# Side-chain preferences at a nanobody interface with a GIY-YIG domain

The starting design was a 122-residue nanobody modelled against a GIY-YIG domain-containing protein from Candidatus Magasanikbacteria, lying across a surface of strand, helix and loop. All structures and binding effects described here were obtained by computation, and none was observed experimentally.

Target sequence: MSEKNILYILQSLSHKDKFYVGITNRENERIDEHNRGQTISTKKYRPWKVIYTEEFENKSESMKREKYLKSINGYKERLEIIEKNKTK

Starting nanobody: QVQLVESGGGLVQAGGSLRLSCAASGSSVSIINMGWYRQAPGKQRELVAVISSSGITFYADSVEGRSTISSDNAKNTVYLQLSSLKPEDTAVYYCNAYVSLRLRGGRYEDYWGQGTQVTVSS

Here is the predicted structure of the unmutated complex.
Amino acid sequence: MSEKNILYILQSLSHKDKFYVGITNRENERIDEHNRGQTISTKKYRPWKVIYTEEFENKSESMKREKYLKSINGYKERLEIIEKNKTK
Amino acid sequence: QVQLVESGGGLVQAGGSLRLSCAASGSSVSIINMGWYRQAPGKQRELVAVISSSGITFYADSVEGRSTISSDNAKNTVYLQLSSLKPEDTAVYYCNAYVSLRLRGGRYEDYWGQGTQVTVSS
Repeated sequence: MSEKNILYILQSLSHKDKFYVGITNRENERIDEHNRGQTISTKKYRPWKVIYTEEFENKSESMKREKYLKSINGYKERLEIIEKNKTK
Repeated sequence: QVQLVESGGGLVQAGGSLRLSCAASGSSVSIINMGWYRQAPGKQRELVAVISSSGITFYADSVEGRSTISSDNAKNTVYLQLSSLKPEDTAVYYCNAYVSLRLRGGRYEDYWGQGTQVTVSS
């Protein structure tokens, strides 16, 4: 059974304009970690919900996608994805 | 499709308590979380409490220590117990379910109840 490699985007339920991009091999478990406050960068705006995912064949590809979307060069695409998928 | 039916609202004196219930029914979908939001006249709808399918809870600061959200998975029902009610808690309370559709591709949807009025008199 192959391991999943997932890029995800979260939206805060308490602060509707706050978003987070991350990667994981276990989506549900990772989201629970964020909501338990185990990640410093996401703790302030708990709770979070997943609004977008992309699946990749290997970890290297998901890491490249994450780095791109977090960079200046990926900023426009990140915003387009968020606008298409966010809860208003 | 998911239908949400709220109950338990009403008029209560300050310092009192209410238990809100929200029963979910409908097509087979994967519920990610359920929660309660409220909207007072002239204000934006705000999160009150949410519970995930794994049992993780969160409470807005305005109700922390005065509220408890819980679920009965056998009945597909979530509850919000509100105590030490204040006039500022007067609002329409909405149940929400956030679901993942069975279709692949990461589609997610919010479903909302019609709301139940809670009025706290002084």

Residues are numbered sequentially along each chain, without an antibody numbering scheme. CDR3 of the binder met the target's strand region. Its Y98 lay against target K49 and hydrogen-bonded to the backbone of target V50, while its Y108 rested on target V50 and I51 and hydrogen-bonded to target E27. Binder D110 formed a salt bridge with target K49 and a hydrogen bond with target T87.

CDR2 reached a target helix, where binder S54 hydrogen-bonded to D32 and binder I56 lay over D32 and R36. The target's loops were covered by binder F58 (on R46 and P47), binder V50 (on L13 and P47) and the framework residue L47 (on L13, S14 and P47).

Each mutant was made from, and compared with, the incumbent, meaning the best design up to that point.

## The strand region and the neighbouring helix

The first mutant, Y98F in CDR3, was predicted to be strongly deleterious. The tyrosine had covered target K49 and bonded to the backbone of target V50, whereas with phenylalanine no reliable binding mode emerged. The two residues differ by one hydroxyl, which suggested that a ring alone was insufficient and that the target backbone needed a polar partner here.

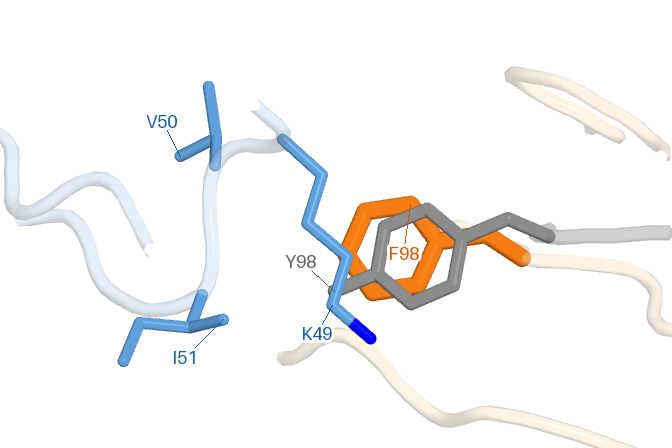
Y98F is shown with target K49, V50 and I51, the old side chain in gray, the new one in orange and the target residues in blue. Throughout, dashed lines are the polar contacts of just the one model drawn; the description keeps to bonds found in a majority of the models.

S54G+L103R scored below the incumbent. In CDR2, glycine gave up the serine's hydrogen bond to target D32 and made no lasting contact in its place. Position 103, in CDR3, had no persistent contact as either leucine or arginine. The lost bond was the visible change, but the cost could not be assigned to either edit alone.

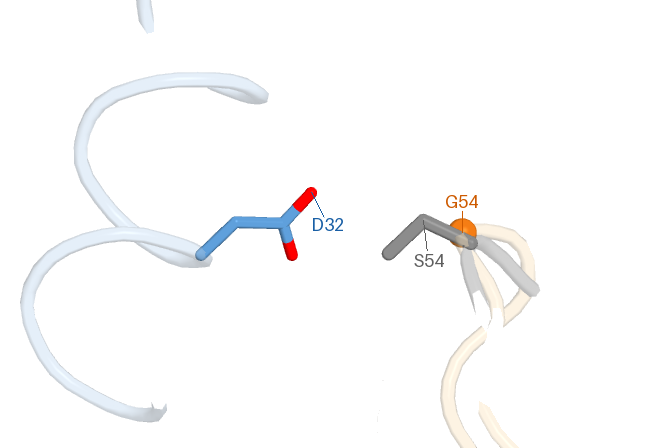
S54G is shown beside target D32.

For Y98F+Y108A, the predicted effect was strongly negative. The mutant again lacked the hydroxyl at binder position 98, and it also lost the ring that had bonded to target E27 and covered target V50 and I51. The complex could not be modelled with confidence. Since Y98F had done as much by itself, this said little about the alanine.

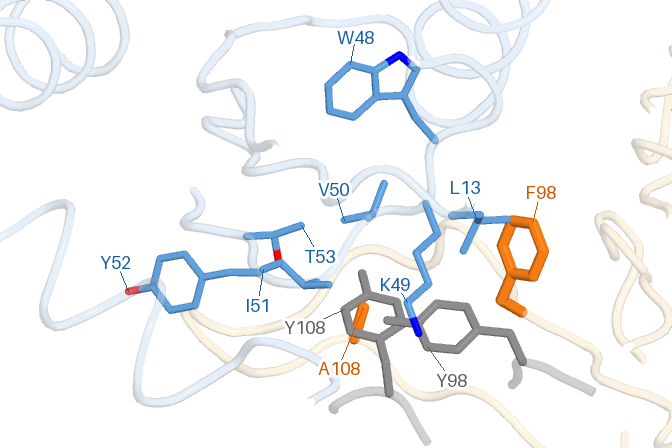
Y108A and Y98F are shown with target L13 and the stretch from W48 to T53.

I56V+Y98H was predicted to be beneficial and became the incumbent. The smaller valine in CDR2 kept the contacts with target D32 and R36 and added target N35. Histidine preserved both roles of the tyrosine, lying against target K49 and bonding to the backbone of target V50. Its ring nitrogens can form hydrogen bonds, which fitted the inference drawn from phenylalanine.

Elsewhere, binder S52 gained a hydrogen bond to target D32, and binder Y108 extended onto target Y52. Less favorably, binder L47 left target L13, and binder R107 came near the similarly charged target K84. The share of each edit in the net gain remained unknown.

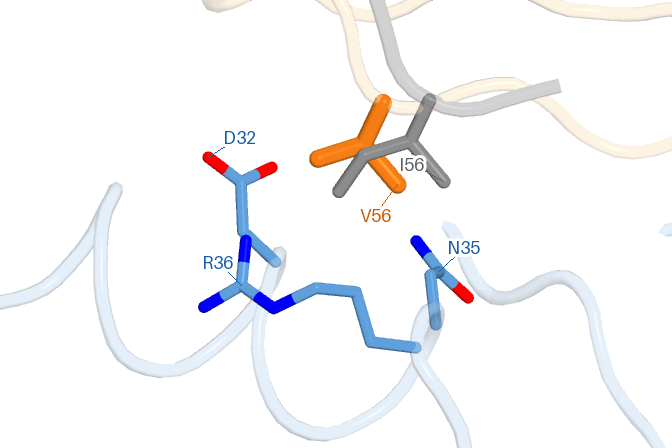
I56V is shown with target D32, N35 and R36.

## CDR3 between target E27 and T53

R107G+Y108R scored far below the new incumbent. Binder R107 had rested on target Y52, and binder Y108 had by then spanned target V50 through T53, with hydrogen bonds to E27 and T53. Glycine removed the positive charge that had approached target K84, but any relief was obscured because the mutant had no dependable modelled position on the target.

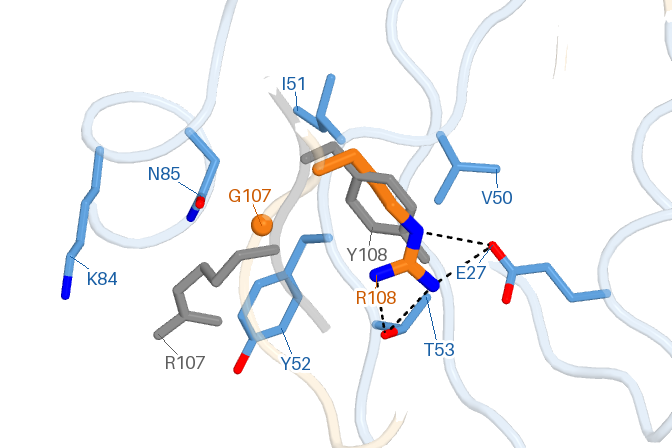
Y108R and R107G are shown with target E27, V50 through T53, K84 and N85.

Y108R alone was also predicted to be strongly deleterious, and it too left the binding mode unresolved. Arginine could in principle pair with target E27, but its flexible, charged chain is a poor substitute for a broad ring lying over four strand residues. The site appeared to need the tyrosine's combination of flat surface and polar tip.

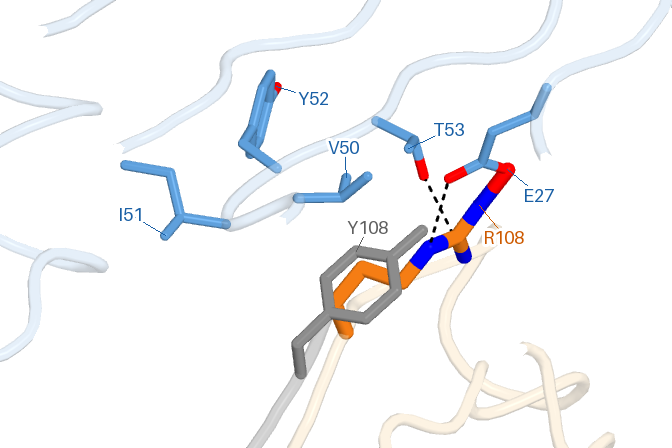
Y108R is shown with target E27 and V50 through T53.

## CDR2 and CDR1 along the loops and helix

The predicted effect of F58D in CDR2 was neutral, and the incumbent was retained. Phenylalanine had covered target R46 and P47, whereas aspartate touched target S14 in a shifted binding mode. Binder N33 gained contact with target L13 and a hydrogen bond to the backbone of target W48, and binder S54 bonded to the backbone of target N35. In exchange, binder L47 left target P47, and both CDR2 serines lost their bonds to target D32. The result probably reflected one set of contacts traded for another, rather than indifference to the side chain.

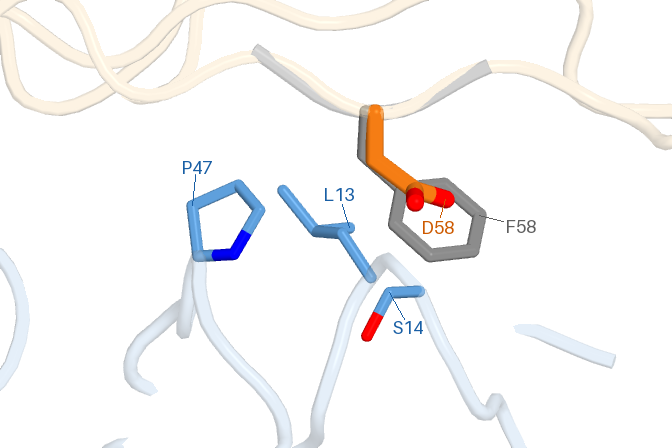
F58D is shown with target L13, S14 and P47, with the old binder laid onto the new pose.

S54G, this time as a single edit, scored above the incumbent and replaced it. The serine's hydrogen bond to target D32 gave way to a glancing contact, and binder V50 lost its contact with target L13, so the contacts did not explain the gain. Possibly binder S52 now satisfied D32, leaving glycine free to ease the CDR2 turn. The earlier S54G mutant had carried L103R and lacked I56V+Y98H, and either difference could have mattered.

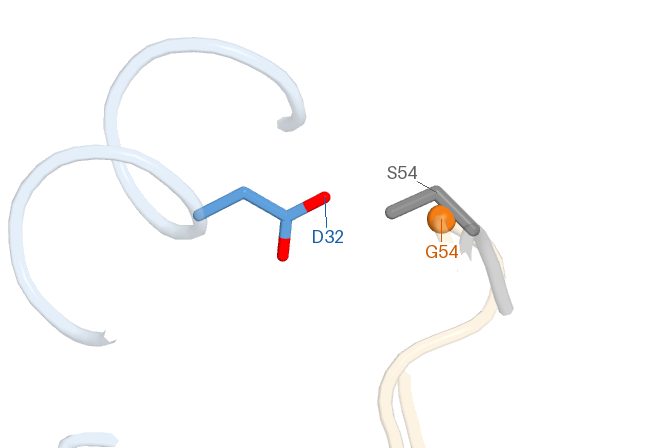
S54G is shown with target D32.

In CDR1, I32R+N33M had a positive predicted effect, and both edits were carried forward. Binder I32 had only grazed target N28 and V50, but arginine lay against target E27 and hydrogen-bonded to target N28. Position 33 stayed peripheral, exchanging a faint contact with target K49 for faint contacts with target L13, N35 and W48. A long, positive hydrogen-bond donor plausibly suited this polar, acidic part of the helix, although the arginine was not tested separately from the methionine.

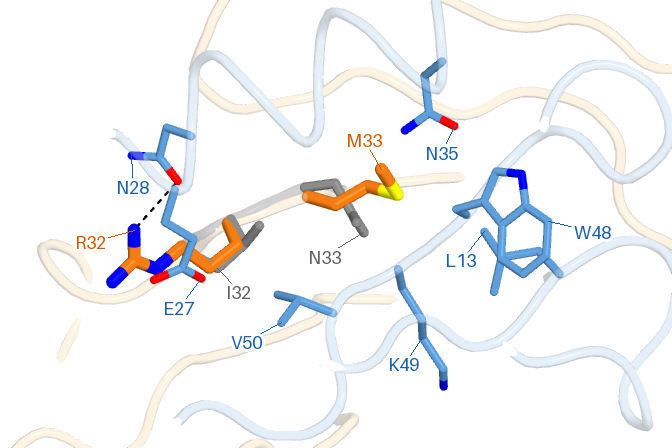
I32R and N33M are shown with target L13, E27, N28, N35, W48, K49 and V50.

R32K+S52D was predicted to be deleterious. Lysine kept the hydrogen bond to target N28 but lost the arginine's contact with target E27. In CDR2, aspartate replaced the serine's hydrogen bond to target D32 with a close approach of two negative charges. Repulsion was a likely contributor, but both edits removed an interaction and their costs could not be separated.

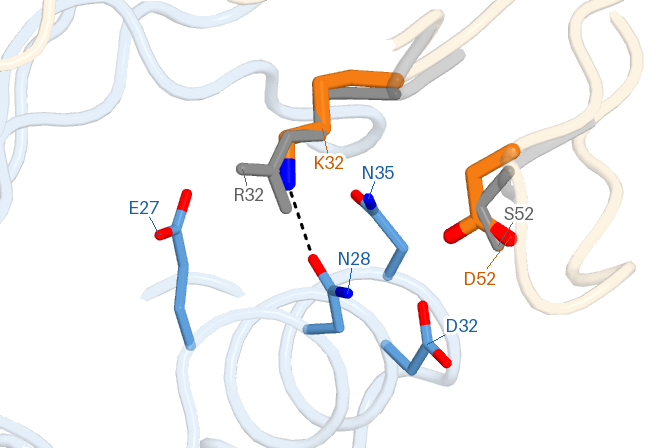
R32K and S52D are shown with target E27, N28, D32 and N35.

## The strand edge, helix face and loop patch

G106S in CDR3 scored level with the incumbent and was not adopted. The glycine had formed a backbone-to-backbone hydrogen bond with target T53, while serine only brushed target I51, Y52 and T53. That bond thus seemed dispensable, at least when a small residue took the glycine's place.

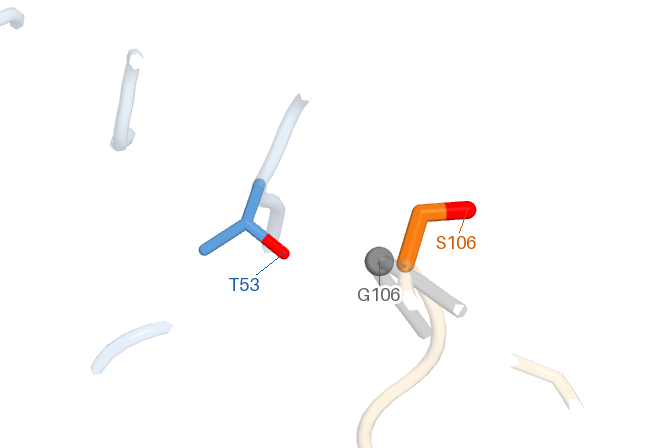
G106S is shown beside target T53.

The predicted effect of R32Q+V50F was negative. Glutamine abandoned target E27 and N28 and instead lay against target V50, bonding to its backbone. In CDR2, the phenylalanine at binder position 50 kept the contact with target P47 and added target N35, while binder M33 settled against target K49. These additions did not compensate. Loss of the arginine's hold on the helix or crowding by the larger ring could each have been responsible.

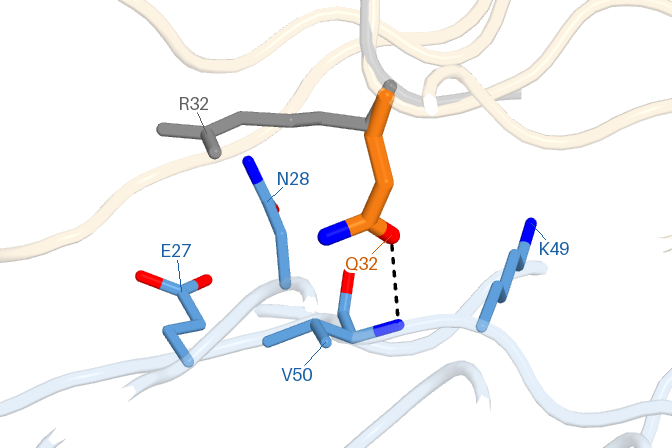
R32Q is shown with target E27, N28, K49 and V50.

V56I+F58L, two edits in CDR2, scored far below the incumbent. Isoleucine retained target D32 and N35 but lost the valine's contact with target R36. Leucine kept the phenylalanine's contacts with target R46 and P47 and also reached target N35. Such modest changes did not readily explain so large a fall, although two reshaped neighbours both touching N35 may have fitted poorly together.

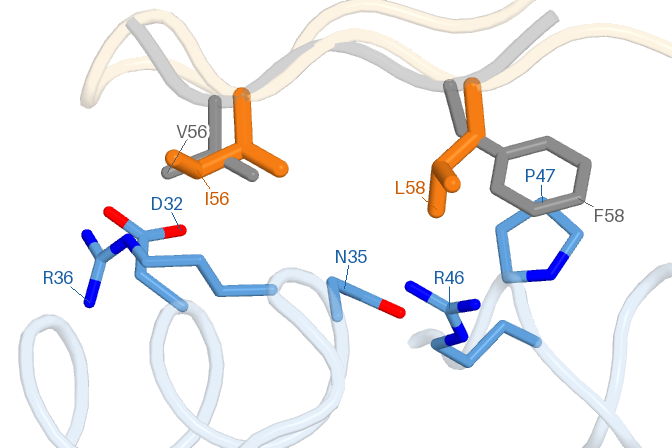
V56I and F58L are shown with target D32, N35, R36, R46 and P47.

S52Y+Y108I was predicted to be strongly deleterious. One edit put a bulky ring where binder S52 had bonded to target D32. The other removed the ring that had covered target V50 through T53, along with its bond to target E27. No credible arrangement of the complex was obtained. This agreed with the other replacements of binder Y108, though S52Y may have contributed.

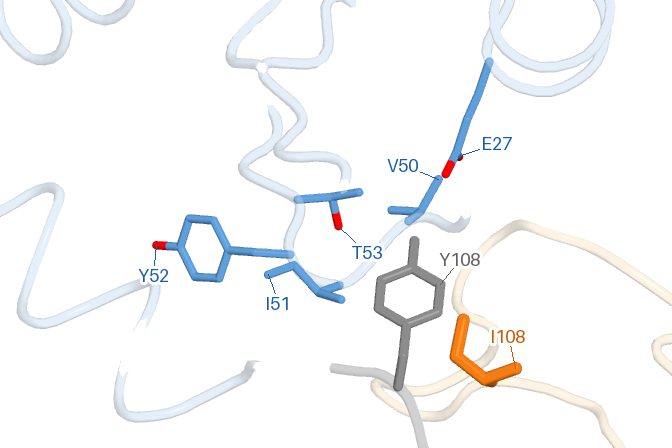
Y108I is shown with target E27 and V50 through T53.

G54R+G106E scored below the incumbent. Where glycine had scarcely met target D32, arginine formed a salt bridge with it and also lay against target N28. However, binder V56 lost target N35, and glutamate at binder position 106 exchanged the backbone bond to target T53 for a marginal contact. Because G106S had lost that bond without penalty, the cost more likely came from accommodating one or both large, charged side chains. A new salt bridge did not guarantee a better design.

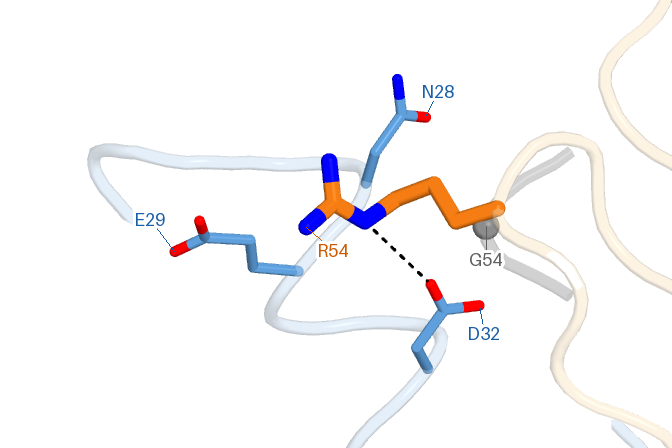
G54R is shown with target N28, E29 and D32.

F58L alone had a negative predicted effect. Leucine again touched target N35 as well as R46 and P47, and binder R32 gained packing against target N28, so no lost contact accounted for the decline. A flat ring may fit the proline and arginine better than a branched chain in this binding mode, a comparison that F58D had escaped by shifting the binder. The penalty was smaller than that of V56I+F58L, indicating that isoleucine at position 56 added a cost of its own, at least beside leucine.

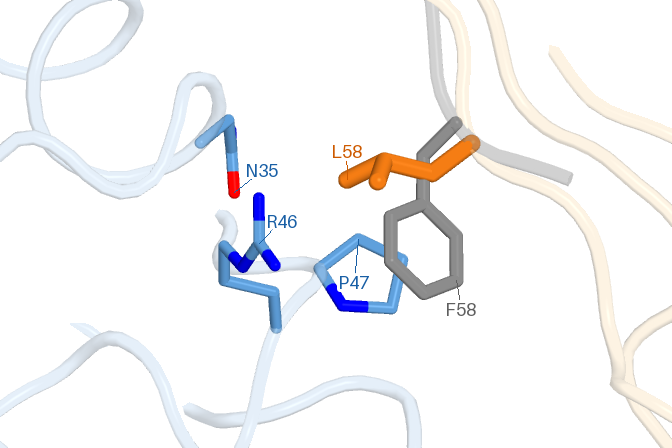
F58L is shown with target N35, R46 and P47.

## The assembled interface

The best design overall carried I32R+N33M+S54G+I56V+Y98H. It scored far above the starting nanobody, and its interface was predicted with confidence.

Final nanobody: QVQLVESGGGLVQAGGSLRLSCAASGSSVSIRMMGWYRQAPGKQRELVAVISSGGVTFYADSVEGRSTISSDNAKNTVYLQLSSLKPEDTAVYYCNAHVSLRLRGGRYEDYWGQGTQVTVSS

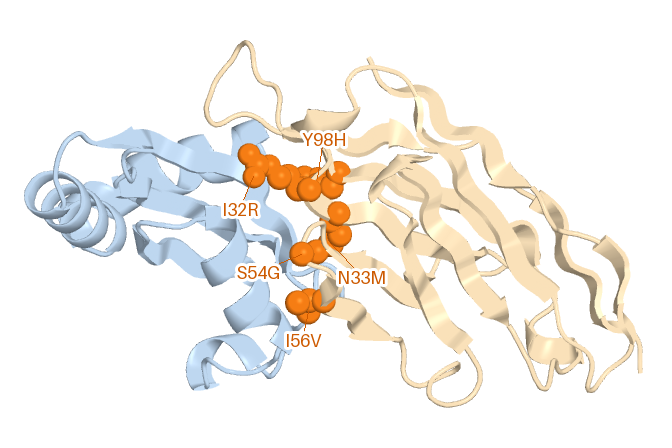
The whole final complex is shown with the target in pale blue, the binder in pale orange and the side chains that differ from the start as orange spheres.

Along the target's strand region, the predictions favored two rings capable of hydrogen bonding: histidine or tyrosine at binder position 98, against target K49 and the V50 backbone, and tyrosine at position 108, spanning target V50 through T53 and reaching E27. Binder D110 paired with target K49 and T87, and binder L47 lay on target P47, but neither was varied. Position 106 accepted glycine or serine.

On the helix, the predictions favored arginine at binder position 32 beside target E27 and N28, serine at 52 facing target D32, glycine at 54 in that setting, and compact valine at 56 over target D32, N35 and R36. Over the loop at target P47, they favored keeping binder V50 and F58. Several of these preferences rested on paired edits and were correspondingly less certain.

The changes to avoid, according to the predictions, were removing the polar group at binder position 98, replacing Y108, and putting leucine at 58, especially with isoleucine at 56. More tentatively, they also disfavored an acid facing target D32 and large side chains at binder positions 50, 52, 54 and 106.